Biochemist: Which surface does this minibinder cover? Its target is a DUF3892 domain-containing protein from Undibacterium.

Target: MALFFIEAVRFDDSGQRIAKVRWGKSKGGQVMPPAMVDDPQEADVQAVLDTIANGDEVLPKFNSENGIILGEKVVGIQYEDGVHGLSTASNGDPGHRLSDLPSF

Starting binder: SKKKRDDISLFISYFIYAVRENPGESAEEMVKRYEKYKKQLNPEERKEFEKLYKEALEELKAEA

Co-folded model of the target and the binder:
């Protein structure tokens, strides 16, 4: 079981669905604290969905000059037209959801 | 100092996440990791860590 952090998202042309993420694997996944990602890379939504299906954890990571805050767990969703996408559980601070990450 | 703040805040944020997902088991494991990590900090870093850790515990109690 690995840990991934998403630092940024790219929305599709409609601006409503996430099309790509910039993310990286935790370098210290067996040792606390989890190591920060050194080399984030772009990935499409399917790559994130495959990672979640593999049993790995994916969290939004918010960077600020006051520190790092991790958001709610990233989950797969299915839109009404049957297309699969990404979201976060909506029970936390609205400012730390997947869609609240910086865009690229 | 900014790097240490990032490390501390990352630990605390992950601690909150882990305890939410598995409250009983994660709490015991995280206490062990907290004690181990605390030994790596100088006095000023430890003070900041303790402050953030206390705030995280209060937040978890409010959510439970």
């Amino acid at each position: 079981m690995a840990l991934f952090f998403i630092e940024a998202v790219r929305f599709d042309d409609s601006g409503q669905r996430i099309a790509k993420v910039r993310w990286g694997k935790s370098k210290g996944g067996q040792v606390m604290p989890p190591a920060m990602v050194d080399d984030p890379q772009e990935a499409d939504v399917q790559a994130v969905l495959d990672t979640i299906a593999n049993g790995d954890e994916v969290l939004p990571k918010f960077n600020s000059e006051n520190g790092i805050i991790l958001g709610e767990k990233v989950v797969g969703i299915q839109y009404e037209d049957g297309v699969h996408g990404l979201s976060t559980a909506s029970n936390g601070d609205p400012g730390h959801r997947l869609s609240d990450l910086p865009s690229f | 100092s900014k790097k240490k703040r990032d490390d501390i805040s990352l630990f605390i944020s992950y601690f909150i996440y882990a305890v939410r997902e598995n409250p009983g088991e994660s709490a015991e494991e995280m206490v062990k990791r907290y004690e181990k990590y605390k030994k790596q900090l100088n006095p000023e870093e430890r003070k900041e860590f303790e402050k953030l850790y206390k705030e995280a515990l209060e937040e978890l109690k409010a959510e439970a």

Structural biologist: A largely hydrophobic patch, including the target's strand residues Phe5, Ile68 and Leu70 and loop residues Met32, Pro33 and Pro34. The binder's first helix makes most of the contacts, with a few from its second. All structures and outcomes here are computed predictions, unverified by measurement.

Biochemist: Take the best design so far as each step's baseline. Does Ser13Gln with Gly24Ala retain, exceed or fall short of its binding?

Structural biologist: It is predicted to fall far short. Ser13, in the first helix, touches target Ile69 and hydrogen-bonds to the target's Leu70 backbone; Gly24, in the second, has no lasting contact. The variant has no reliable placement. Glutamine may be too long, but neither substitution is isolated.

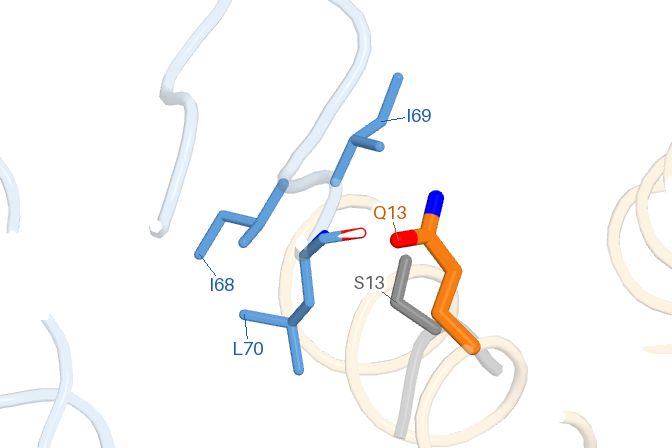
Ser13Gln overlaid on the baseline pose, old side chain gray and new orange, with target Ile68, Ile69 and Leu70 in blue. In every panel, a dashed line is a polar contact in that particular model; the text follows the consensus of the predictions, so the two can differ.

Biochemist: Is binding diminished by Arg5Leu, Ser9Thr and Arg33Gly?

Structural biologist: No; predicted binding is greatly enhanced, making this the baseline. Position 5 gives up a hydrogen bond to the target's Glu65 backbone, and leucine lies against target Asn66 and Gly67. Thr9 keeps serine's hydrogen bond to the target's Ile68 backbone while adding a methyl group. Position 33 loses target Met32, and binder Lys2 gains target Glu65. Better nonpolar packing may contribute, though no single substitution can be credited.

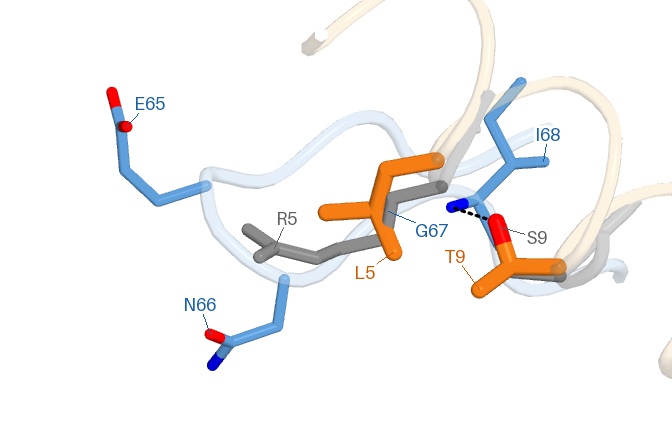
Ser9Thr and Arg5Leu beside target Glu65, Asn66, Gly67 and Ile68.

Biochemist: Tell me plainly whether Ser13Met with Tyr14Val helps or harms.

Structural biologist: It harms predicted binding severely, leaving no dependable pose. Methionine lacks Ser13's hydroxyl, and valine probably cannot replace the Tyr14 ring, which spans target Leu3, Gly29, Met32, Pro34 and Leu70.

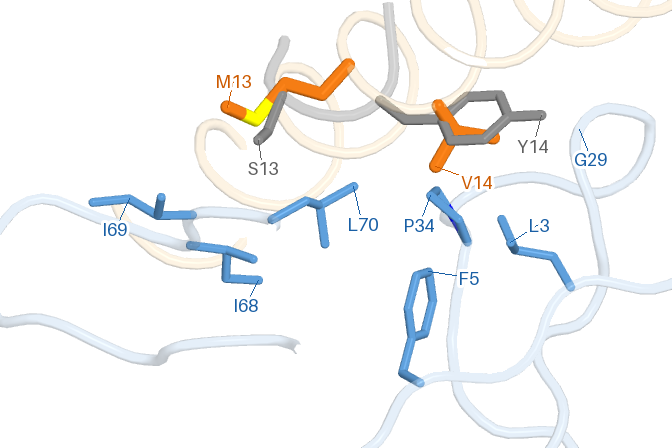
Tyr14Val and Ser13Met near target Leu3, Pro34, Ile69 and Leu70.

Biochemist: Does Tyr37Phe retain, exceed or fall short of baseline binding?

Structural biologist: It exceeds it in the model and is carried forward. Either ring reaches from the second helix to target Pro33, while binder Ser13 loses target Ile69. Removing the hydroxyl may suit this nonpolar spot, but the contacts alone don't explain the gain.

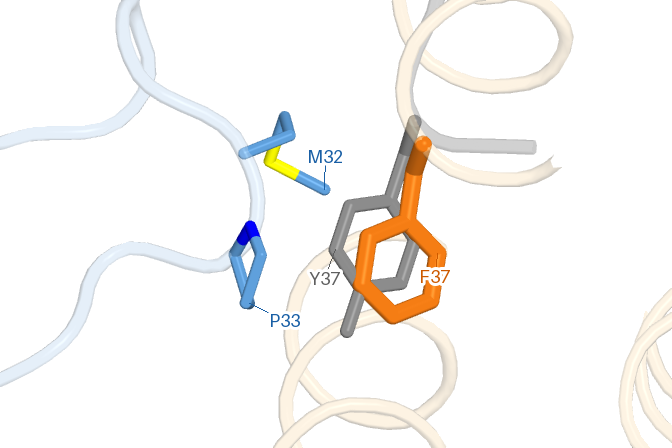
Tyr37Phe beside target Met32 and Pro33.

Biochemist: Is binding diminished with Leu10Ala and Phe15Leu?

Structural biologist: Yes, sharply, by prediction, and the pose becomes uncertain. Leu10 nestles among target Phe5, Pro33, Pro34, Ile68 and Leu70, whereas Phe15 only grazes target Met32. Alanine probably leaves a hydrophobic cavity, although Phe15Leu could also contribute.

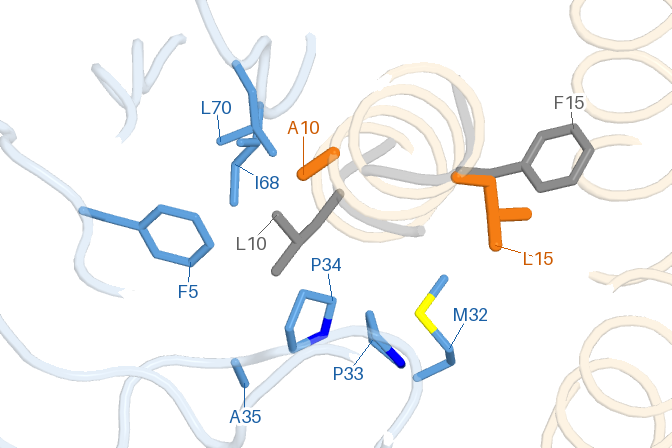
Leu10Ala and Phe15Leu overlaid on the baseline pose, near target Phe5, Met32, Pro34 and Leu70.

Biochemist: Does Leu10Met alone help or harm?

Structural biologist: It harms modelled binding greatly. Methionine keeps leucine's neighbors and adds a backbone-to-backbone hydrogen bond with target Ile68, and binder Ser13 regains target Ile69. However, binder Thr9 loses its packing against target Ile68, and binder Tyr14 loses target Gly29. The longer, flexible chain may unsettle the surrounding fit.

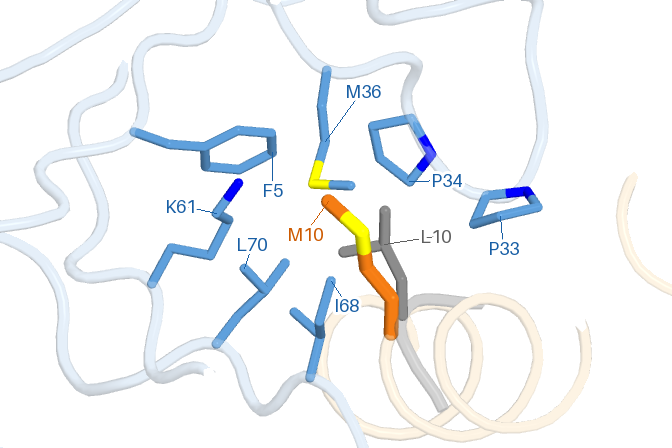
Leu10Met among target Phe5, Pro33, Pro34, Ile68 and Leu70.

Biochemist: Does Ile16Lys with Glu29Ile match, exceed or trail the baseline?

Structural biologist: It exceeds it in predicted binding, and both substitutions are kept. Neither residue at position 16 steadily touches the target. On the second helix, Ile29 meets target Gln30, which glutamate does not, and binder Met30 settles against target Met32. That wider packing may explain the pair's gain.

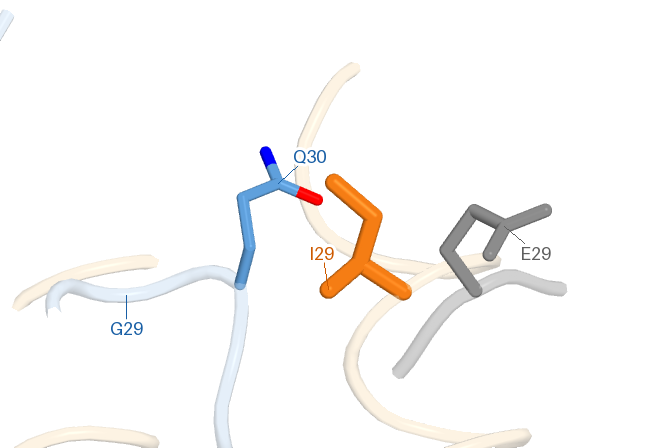
Glu29Ile beside target Gly29 and Gln30.

Biochemist: Is binding diminished in the Lys3Tyr variant?

Structural biologist: Yes, the predicted drop is large, with no trustworthy pose. Lys3, near the start of the first helix, has no persistent target partner, so contacts don't explain this.

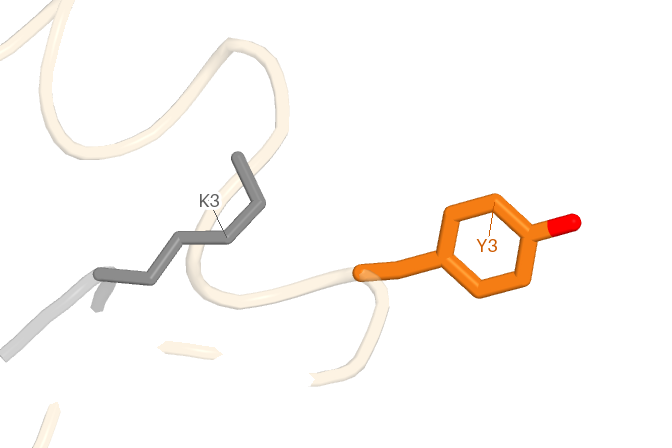
Lys3Tyr overlaid on the baseline pose, with no target residue close enough to draw.

Biochemist: Do Leu5Ile, Asp7Ala and Phe15Pro together help or harm?

Structural biologist: They harm predicted binding badly, and the binder cannot be placed reliably. In the baseline, Leu5 meets target Asn66 and Gly67, Asp7 meets target Pro33, and Phe15 brushes target Met32. Proline could disrupt the first helix, but its effect isn't separable from the others.

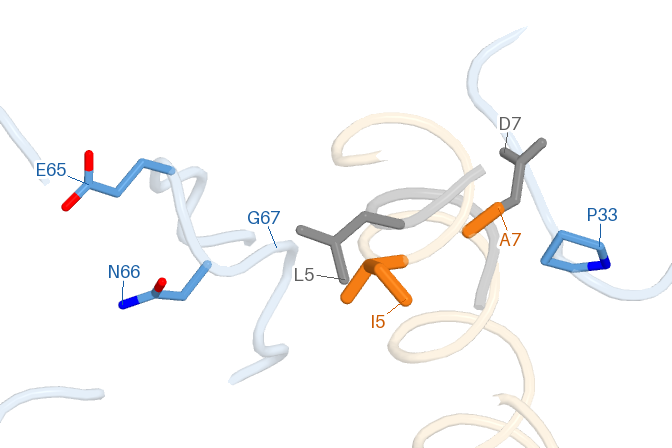
Leu5Ile and Asp7Ala overlaid on the baseline pose, near target Pro33, Asn66 and Gly67.

Biochemist: With Lys2Arg, Leu5Arg and Lys38Tyr, does binding match, exceed or fall short of the baseline?

Structural biologist: It falls far short in the model. Lys2 hydrogen-bonds to the target's Ser64 backbone, which Arg2 scarcely reaches, and Arg5 only skims target Asn66, where leucine packs. Position 38 stays off the interface. Binder Leu10 and Tyr14 also lose target Phe5 and Gly29, respectively, suggesting a looser fit along the helix.

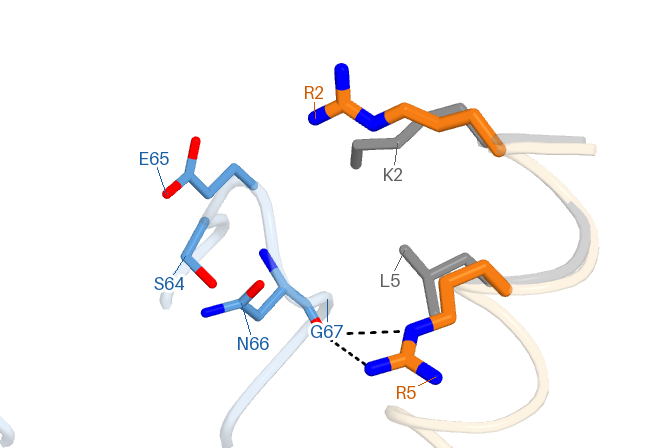
Lys2Arg and Leu5Arg beside target Ser64, Glu65, Asn66 and Gly67.

Biochemist: Does Thr9Gln diminish binding?

Structural biologist: Yes, a steep loss is predicted, with no clear pose. Thr9 sits against target Gly67 and bonds to the target's Ile68 backbone. Glutamine can also form hydrogen bonds, but probably overshoots so close a partner.

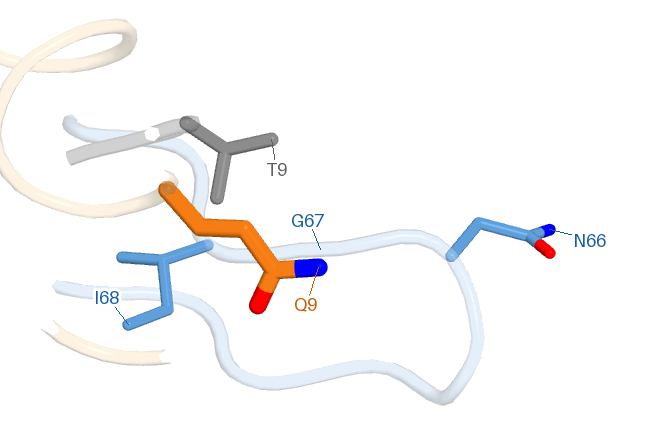
Thr9Gln beside target Asn66, Gly67 and Ile68.

Biochemist: Plainly, does Lys36Glu help or harm?

Structural biologist: Neither, really; predicted binding is about the same, so the baseline stands. Neither side chain at this second-helix position holds a target contact, which may be why charge reversal is tolerated.

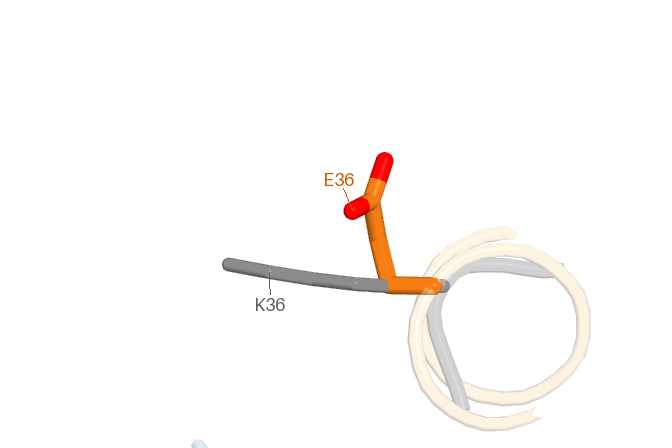
Lys36Glu, with no target residue near enough to show.

Biochemist: Do Phe11Tyr, Ile29Val and Phe37Tyr together retain, exceed or fall short of baseline binding?

Structural biologist: They are predicted to fall far short. Tyr11 still covers target Met32 and Pro33, and Tyr37 still meets that proline, but the shorter Val29 nearly loses target Gln30, and binder Leu10 loses target Phe5. Hydroxyls beside a nonpolar loop and thinner packing could both be costly.

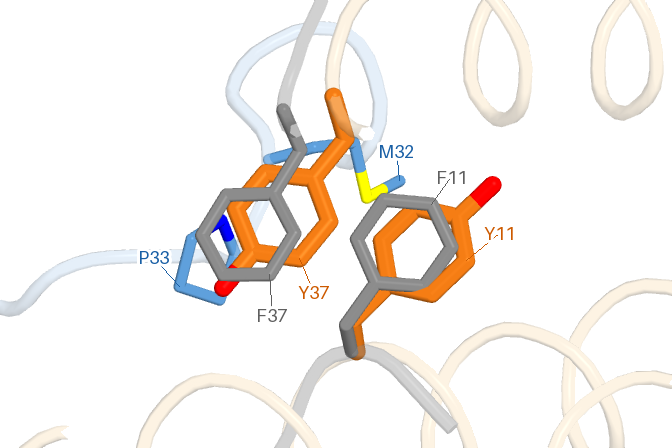
Phe11Tyr and Phe37Tyr beside target Met32 and Pro33.

Biochemist: Is binding diminished by Leu5Tyr, Leu10Ile and Phe37Ile?

Structural biologist: Yes, computed binding drops heavily, and no convincing pose emerges. This step reshapes the side chains facing target Asn66, Leu70 and Pro33, respectively. The replacements remain largely hydrophobic, so shape probably matters too.

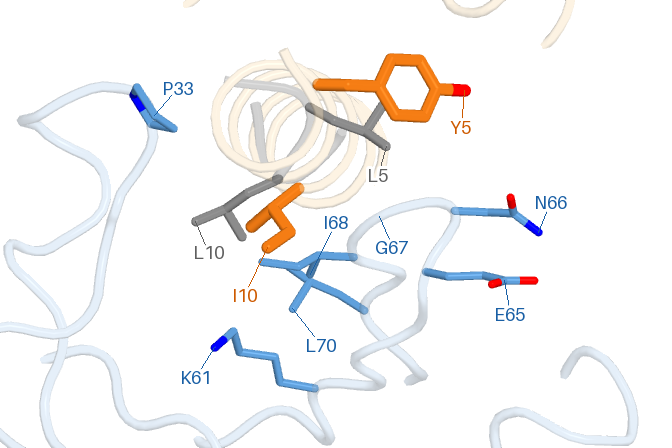
Leu10Ile and Leu5Tyr overlaid on the baseline pose, near target Pro33, Asn66, Ile68 and Leu70.

Biochemist: Tell me whether Phe11Tyr, Tyr14Trp and Glu21Asp help or harm.

Structural biologist: They harm predicted binding greatly, leaving the placement unresolved. Phe11 covers target Met32 and Pro33, Tyr14 fits among target Leu3, Leu59 and Leu70, and Glu21 forms a salt bridge with target Lys73, near the like-charged target Glu57. Added polarity, a bulkier ring or a shorter acid could each interfere.

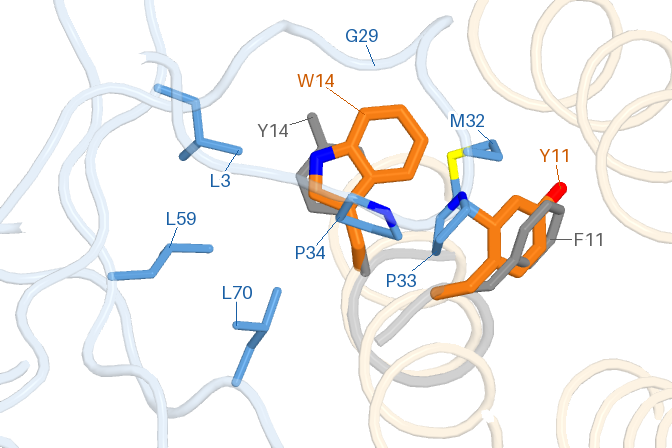
Tyr14Trp and Phe11Tyr near target Leu3, Met32, Pro33, Leu59 and Leu70.

Biochemist: Does Thr9Trp match, exceed or trail the baseline?

Structural biologist: It trails far behind in predicted binding and has no settled pose. Tryptophan removes the small hydroxyl side chain beside target Gly67 and Ile68, and probably cannot fit there.

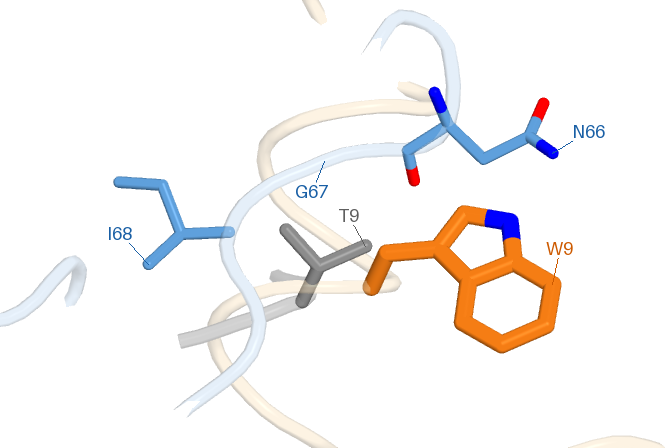
Thr9Trp beside target Asn66, Gly67 and Ile68.

Biochemist: Which design comes out best overall?

Structural biologist: The one carrying Arg5Leu, Ser9Thr, Ile16Lys, Glu29Ile, Arg33Gly and Tyr37Phe. Its predicted binding is far better than the starting design's, and its interface is modelled with confidence.

Final binder: SKKKLDDITLFISYFKYAVRENPGESAEIMVKGYEKFKKQLNPEERKEFEKLYKEALEELKAEA

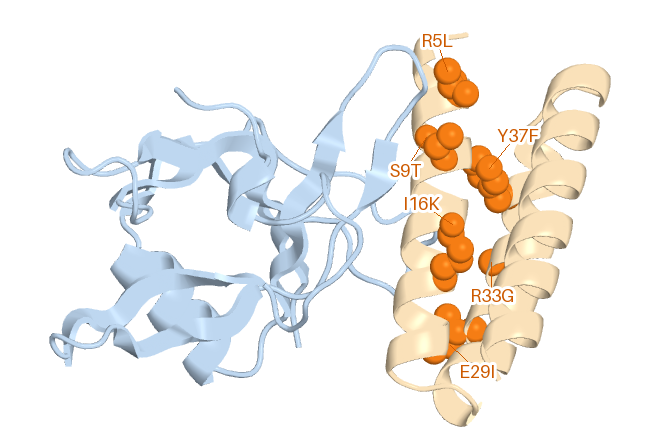
The final complex, target pale blue and binder pale orange, with side chains that differ from the start as orange spheres.

Biochemist: What does this target want from a binder?

Structural biologist: The predictions favor a closely fitted hydrophobic center on the first helix: Leu10 between the target's strands and proline pair, with the Phe11 and Tyr14 rings alongside. They favor small hydroxyl residues, Thr9 and Ser13, bonding to the target's strand backbone. At one end, binder Lys2 and Leu5 engage the target's Ser64 to Gly67 loop; at the other, binder Tyr17 and Glu21 pair with target Glu57 and Lys73. From the second helix, nonpolar Ile29, Met30 and Phe37 cover target Gln30, Met32 and Pro33.

They disfavor long or bulky residues at binder position 9, methionine at 10, tyrosine at 37 and, for unclear reasons, tyrosine at 3. Lengthening residue 13, resizing 14, adding a hydroxyl at 11, or placing arginine at 5 or proline at 15 also looks unfavorable, though that evidence comes only from combined substitutions.